Tuning a minibinder against a bacterial acylphosphatase

The target is a bacterial acylphosphatase, a small enzyme that hydrolyses acyl phosphates.

Target sequence: MQPRCLLLRISGRVQGVGFRYHTRSEAIRLGVTGWVRNLPDGRVEACICGSDGILEHMQQWLRHGPAMARVDDIEYLPATPTSTWTNFTILE

The site on the target combines a helical face (R20, Y21, H22, R24, S25 and I28) with loop residues G16, V17, G18, A67, M68 and E92. The binder, 87 residues long, meets it mainly through its first and third helices.

Starting binder: SEEDRLISEALRRDMRTFLENVKRYVRRVKMTPRDRRLYLRKVDALLDLLRRGEVTERDLLRIVGIVAAIERAVARYEEENRRRRRQ

Predicted complex (target, then binder):
Amino acid sequence: MQPRCLLLRISGRVQGVGFRYHTRSEAIRLGVTGWVRNLPDGRVEACICGSDGILEHMQQWLRHGPAMARVDDIEYLPATPTSTWTNFTILE
Amino acid sequence: SEEDRLISEALRRDMRTFLENVKRYVRRVKMTPRDRRLYLRKVDALLDLLRRGEVTERDLLRIVGIVAAIERAVARYEEENRRRRRQ
């Protein structure tokens, strides 16, 4: 059974506030796989993969992020990542 | 194991910059002088760990956990102050 994956772009004050590090920590806690990275335009992009229930919890966390962040919007991208992920990585 | 793998120099630099931002945050928020000293001491210890050079994935997870705890404590402090001023 292939895991379900979501590709997200997150807008707001989300860089320089620990967003990527907290995202990875939360993903590991929930068993979410995939990756997260900073985009040059100031957004954060993430691929999150897991069961529907786990992804729902992850998305709920992402709507707020860590205390130093301010999440203004989450854009869901139509493309489905093709890779199979075994961990959650911060991409540089 | 994967948790014992050293993090990259780029990630160490990014984490140092982030922790300096956390220090500015702790200095800015309203709290008792005792609590401010406590939280600044905790962040300084994390910066010292980063300075010593051998930072693993396990260390990174621990750092994030400690910072999250500080953030929650500060948020509770600010909420308590708002409630007292309203009453």

All structures and binding outcomes here are computed predictions, not measurements. Each trial makes one or more swaps in the current lead, the best binder so far. Residues belong to the binder unless marked as the target's.

Trial 1. Is binding to the target enhanced by F18→Y?

Prediction: Yes, greatly enhanced. In the first helix, F18 rests against target V17, G18, Y21 and H22. Tyrosine keeps the ring, hydrogen-bonds to target H22 and reaches target M68. V22 also meets that methionine, while E71 leaves target A67. The added hydroxyl probably helps by giving a well-packed ring a polar anchor. This variant becomes the current lead.

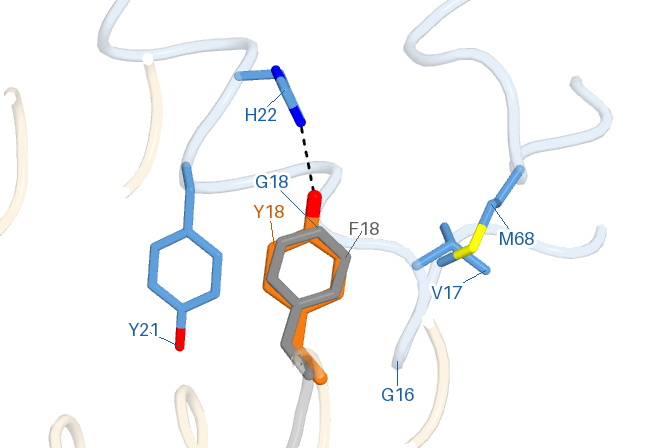
F18→Y, with the old side chain gray, the new one orange, and target residues including V17, H22 and M68 blue. In every panel, a dashed line is a polar contact in that particular model; the text goes by what most predictions agree on, which may be fewer bonds.

Trial 2. Does E71→R strengthen or weaken binding?

Prediction: It weakens it sharply. E71, in the third helix, hydrogen-bonds to target H22, and the variant cannot be placed reliably on the target. A long, positive side chain may fit poorly beside that histidine.

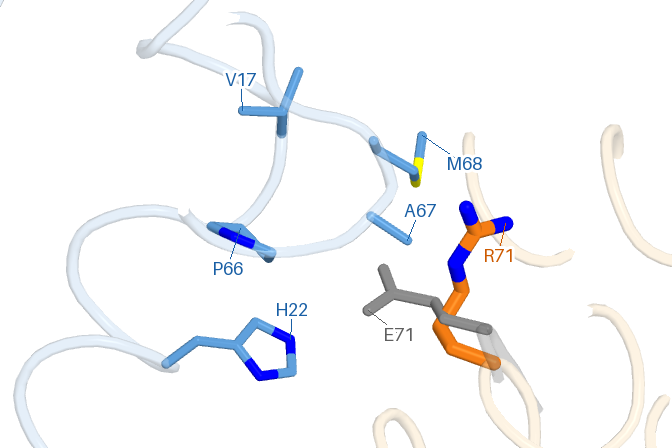
E71→R near target H22, A67 and M68.

Trial 3. Which binds more strongly, the current lead or a variant with S8→Y, D14→S, Y18→E and E71→P?

Prediction: The current lead, by far. In it, loop residue S8 hydrogen-bonds to target E92, D14 forms a salt bridge with target R20, and Y18 and E71 both bond to target H22. The variant has no dependable bound structure. Losing the ring, losing the charge pair or putting proline in a helix could each be responsible.

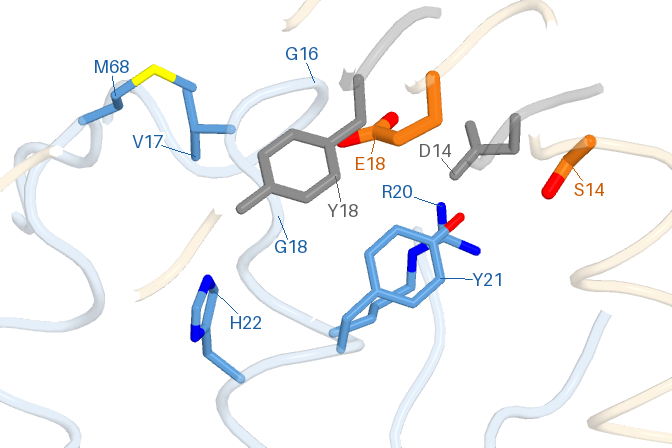
Y18→E and D14→S laid onto the earlier design's pose, near target R20, Y21 and H22.

Trial 4. After A10→L, N21→V, L61→W and V64→H, does binding go down?

Prediction: Yes, a long way. Valine at 21 touches target M68 but cannot make asparagine's hydrogen bond to the target G16 backbone. Position 61 trades target I28 for target Y21, R24 and I90, and E57 loses its salt bridge to target R24. Positions 10 and 64 keep their partners. The lost polar links may matter, but no swap is isolated.

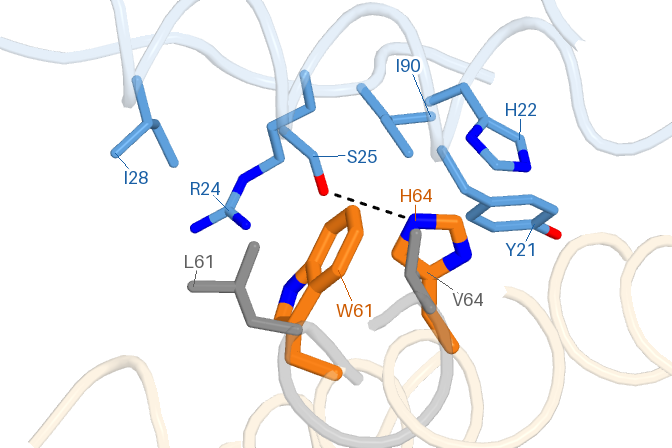
L61→W and V64→H near target Y21, H22, R24 and I90.

Trial 5. Gain, loss or no change from M15→L?

Prediction: Essentially no change. Either residue lies against target Y21 from the first helix and hydrogen-bonds to it through the binder's backbone. A hydrophobic side chain of similar size seems to serve equally well. The current lead keeps M15.

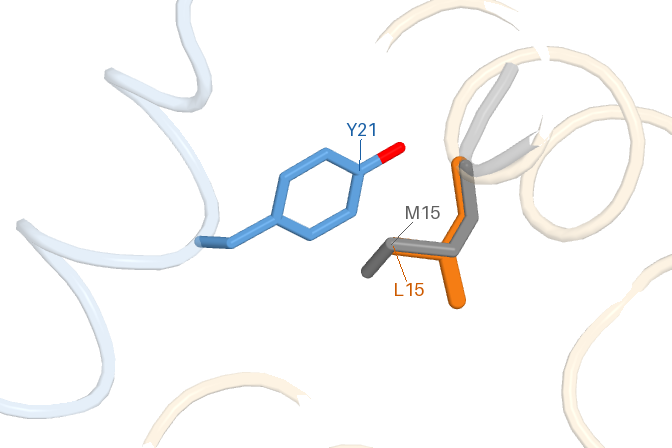
M15→L beside target Y21.

Trial 6. Is D14→Y neutral as far as binding goes?

Prediction: No, it is very detrimental. From the first helix, D14 pairs with target R20 and hydrogen-bonds to target Y21. With tyrosine, no trustworthy complex emerges, plausibly because a bulky, uncharged ring cannot replace a compact carboxylate facing arginine.

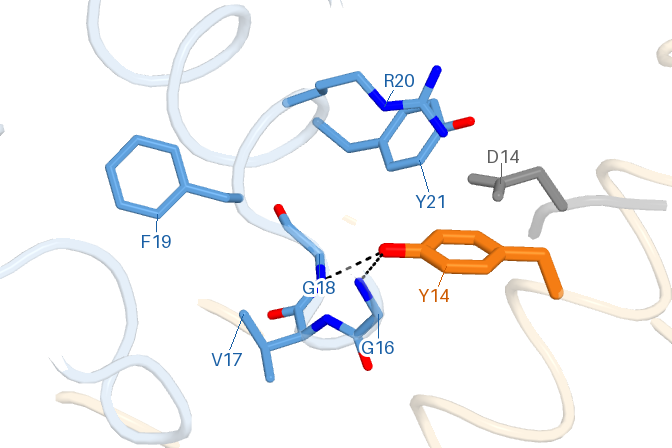
D14→Y near target G18, R20 and Y21.

Trial 7. Is binding enhanced by V64→W?

Prediction: No, it is much diminished. V64, in the third helix, sits against target Y21 and H22. Tryptophan keeps both and adds target S25, but L11, Y18 and the M15 backbone each lose an interaction with target Y21. The large ring appears to crowd its neighbours.

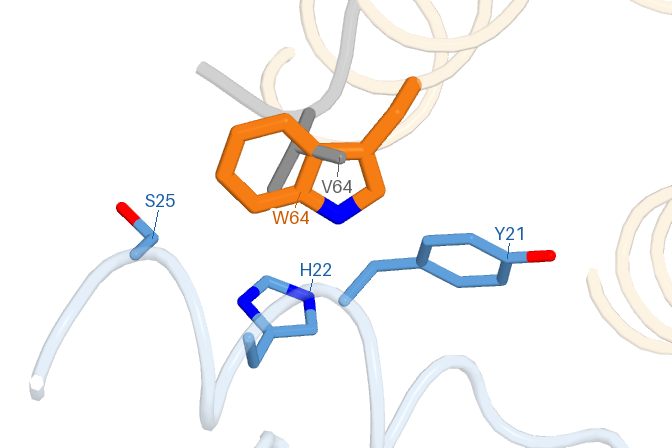
V64→W beside target Y21, H22 and S25.

Trial 8. Does Y18→A strengthen or weaken binding?

Prediction: It weakens it greatly. Alanine only grazes target G18 and Y21, giving up the ring's packing and the bond to target H22. New contacts from D14 and L61 do not compensate, which suggests that this spot needs filling.

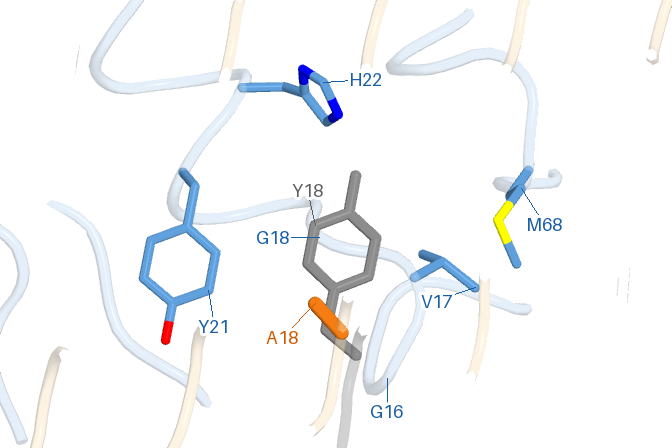
Y18→A near target G18, Y21 and H22.

Trial 9. Rank the variant with D14→F, E57→Y, V64→Q and E71→Y against the current lead: which binds more strongly?

Prediction: The current lead, by a wide margin. Aromatic rings replace the acids that engage target R20, R24 and H22, and polar glutamine replaces the valine against target Y21. The variant's placement is too uncertain to divide the blame.

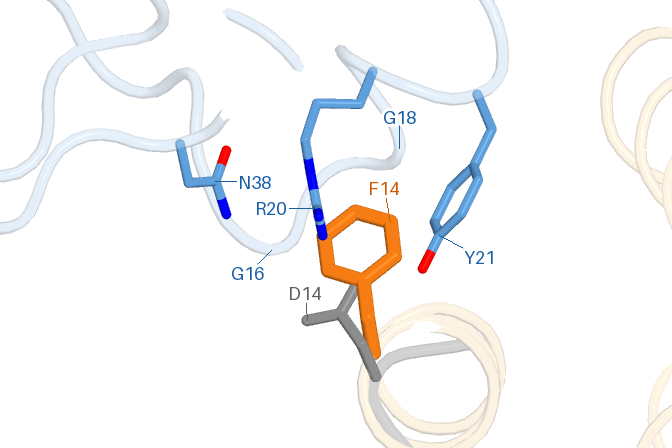
D14→F laid onto the earlier design's pose, near target R20, Y21 and N38.

Trial 10. Does binding fall after D14→R?

Prediction: Yes, steeply. The salt bridge to target R20 gives way to two positive charges close together, and the side-chain bond to target Y21 disappears. R14 does pair with target E92, but that apparently cannot offset the repulsion and lost links.

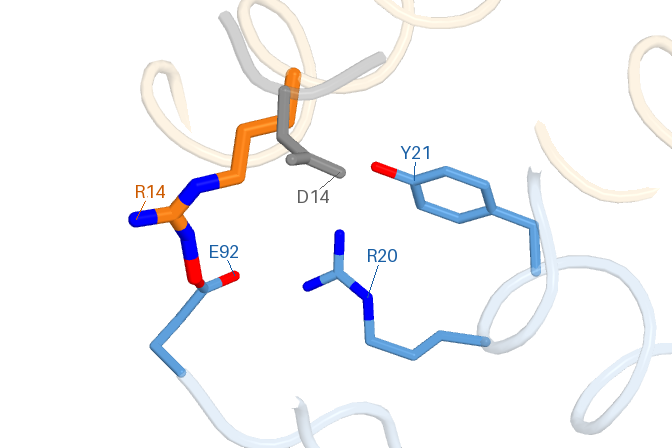
D14→R near target R20, Y21 and E92.

Trial 11. Gain, loss or no change from Y18→Q?

Prediction: A large loss. Glutamine still touches target V17 and G18, and bonds to the latter's backbone, but lets go of target Y21, H22 and M68. A flexible hydrogen-bonding side chain seems no substitute for a ring bearing a hydroxyl.

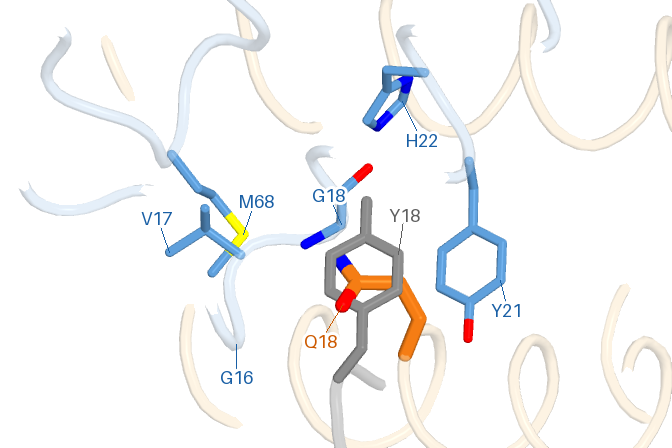
Y18→Q near target V17, G18 and H22.

Trial 12. Is the combination of E2→R, L11→V, Y25→R and L61→I neutral for binding?

Prediction: No, it is strongly detrimental. Position 2 still skims target N87, 11 still meets target Y21, and 25 still meets target M68. Position 61 loosens from target I28, while Y18's packing and M15's backbone bond with target Y21 are lost. These modest shifts do not clearly explain so large a drop.

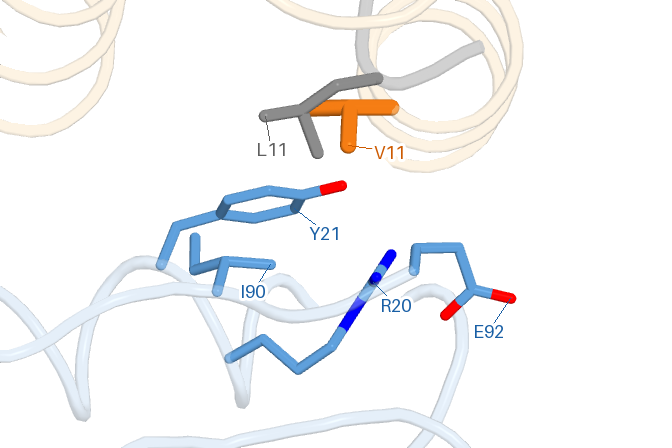
L11→V near target R20, Y21 and E92.

Trial 13. Does L61→K enhance binding?

Prediction: No, it is essentially unaltered. Leucine in this third-helix position leans on target I28, whereas lysine merely brushes target R24. That hydrophobic contact therefore looks dispensable. The current lead keeps L61.

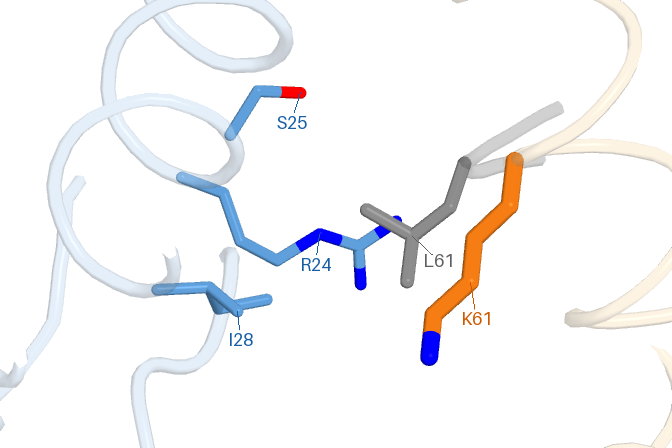
L61→K near target R24, S25 and I28.

Trial 14. Do D14→E, Y18→F, L60→Q and N81→Q together strengthen or weaken binding?

Prediction: They weaken it severely, leaving no reliable bound arrangement. Phenylalanine lacks the hydroxyl that bonds to target H22, glutamate lengthens the acid facing target R20, and glutamine replaces a leucine against target Y21. N81 has no lasting contact to lose. Undoing trial 1 probably contributes, so glutamate at 14 cannot be judged separately.

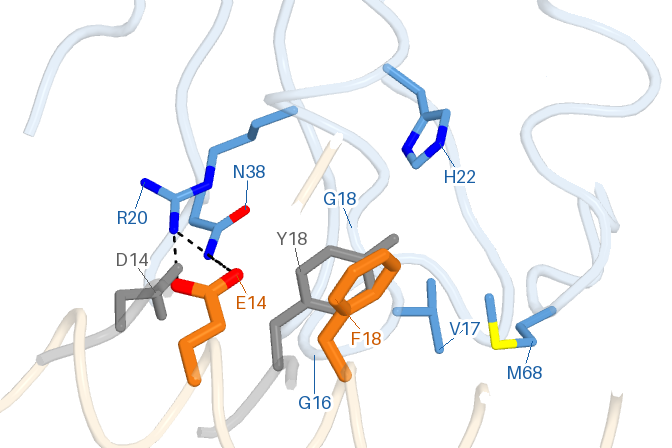
Y18→F and D14→E near target V17, R20 and H22.

Trial 15. Which binds more strongly, the current lead or a variant with Y18→F, N21→D, L61→D and E71→Q?

Prediction: The current lead, by a great deal. The swaps alter both hydrogen-bond partners of target H22 and put acids at positions facing the target G16 backbone and hydrophobic target I28. The missing hydroxyl is again a suspect, though the modelled complex is too uncertain to confirm it.

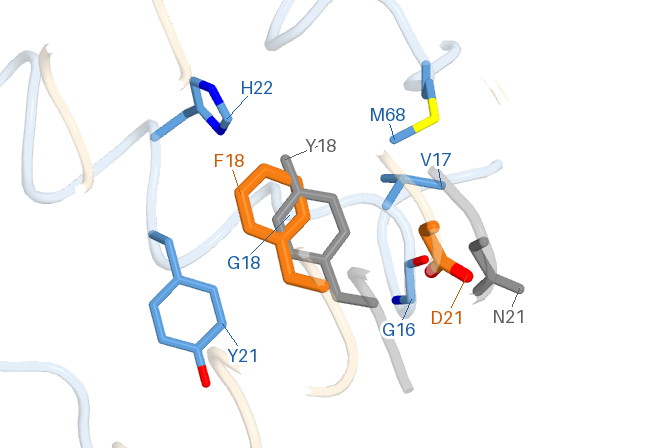
Y18→F and N21→D near target G16, H22 and M68.

Trial 16. After A10→N, L11→Q, E57→Q and E71→T, does binding go down?

Prediction: No, it goes up instead. Where alanine hardly reaches target E92, N10 packs against it and forms a hydrogen bond. Q11 stays on target Y21, and Q57 holds target R24 by a hydrogen bond in place of a salt bridge. T71 exchanges the bond to target H22 for packing against target M68.

Y18 also shifts its packing from target Y21 to target H22 and gains a bond to the target V17 backbone. The new hydrogen bonds and threonine's fit against methionine may all help, but no single swap can take the credit. All four are carried forward in the new current lead.

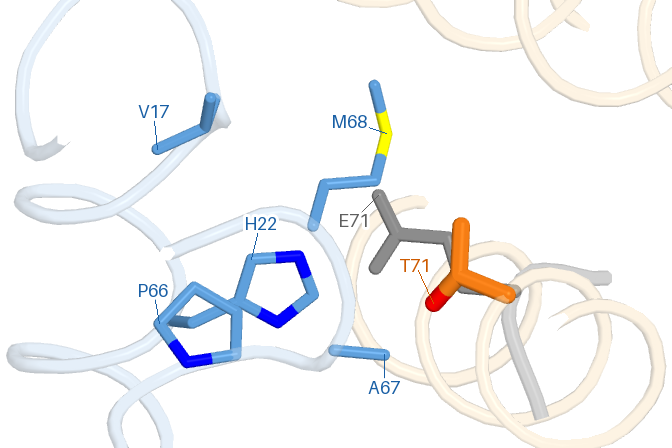
E71→T near target H22, A67 and M68.

Trial 17. Gain, loss or no change from S8→D, M15→V, Y18→F and R72→E?

Prediction: A heavy loss. F18 keeps the ring's packing but loses the hydrogen bonds to target H22 and the target V17 backbone. Positions 8 and 10 both stop bonding to target E92, perhaps because D8 repels it. V15 still meets target Y21, though Q11 no longer does, and position 72 stays marginal. The result fits a role for the hydroxyl without isolating it.

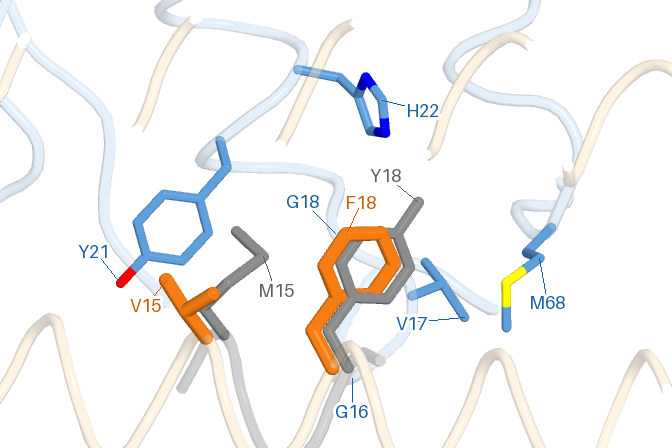
Y18→F and M15→V near target V17, Y21 and H22.

Trial 18. Are R52→A, R62→E, A69→T and T71→E together neutral for binding?

Prediction: No, they are detrimental. Positions 52, 62 and 69 make no consistent contact before or after. Glutamate at 71 trades threonine's packing on target M68 for a bond to the target A67 backbone, and Y18 loses its bond to target V17. That exchange is a plausible cause, although the other swaps could act indirectly.

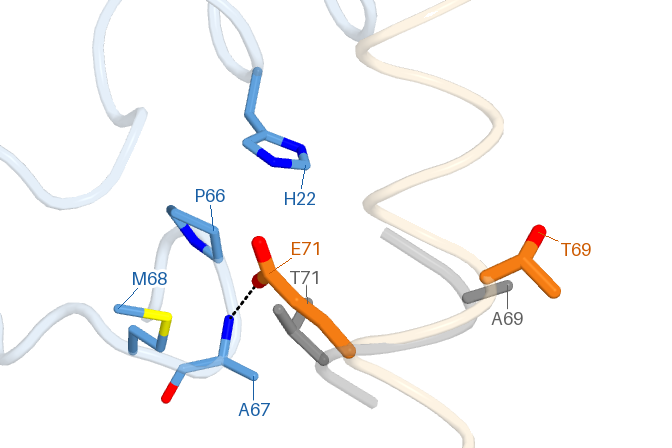
T71→E and A69→T with target H22, A67 and M68.

Trial 19. Is binding enhanced by V67→L?

Prediction: No, it stays about level. Both residues only skim target H22 from the third helix. Y18's bond to the target V17 backbone disappears here too, so that bond alone seems not to be decisive. The current lead keeps V67.

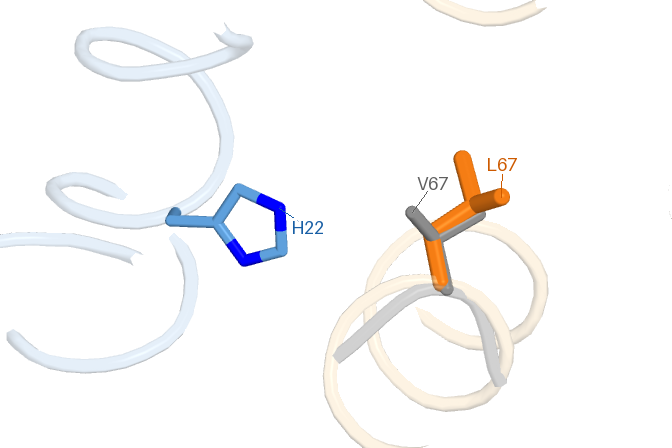
V67→L near target H22.

The best design overall comes from trial 16. It carries A10→N, L11→Q, F18→Y, E57→Q and E71→T, has a confidently modelled interface, and is predicted to bind far better than the starting binder.

Final binder: SEEDRLISENQRRDMRTYLENVKRYVRRVKMTPRDRRLYLRKVDALLDLLRRGEVTQRDLLRIVGIVAAITRAVARYEEENRRRRRQ

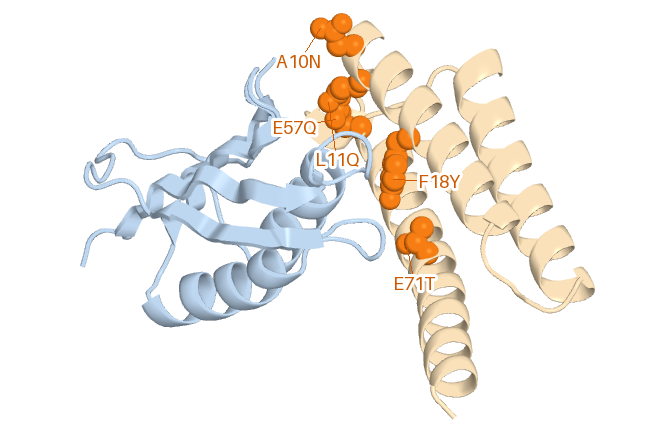
The final complex, with the target pale blue, the binder pale orange and side chains that differ from the start as orange spheres.

The predictions favor two anchors on the binder's first helix. Position 18 wants tyrosine, with its ring against target V17 and G18 and its hydroxyl bonded to target H22; phenylalanine, alanine and glutamine all fare much worse. Position 14 wants aspartate facing target R20 and Y21, and does badly with tyrosine or arginine.

Around these, the favored design surrounds target Y21 with moderately sized side chains: methionine or leucine at 15, leucine at 60 and valine at 64. N21 bonds to the target G16 backbone, V22 and Y25 cover target M68, and S8 bonds to target E92, though none of these four is tested alone. Uncharged polar residues at 10, 11, 57 and 71 are favored as a set, while 61 tolerates lysine and 67 leucine. For predicted binding, the changes to avoid are losing the ring or hydroxyl at 18, a positive charge facing target R20, tryptophan's bulk at 64 and arginine at 71.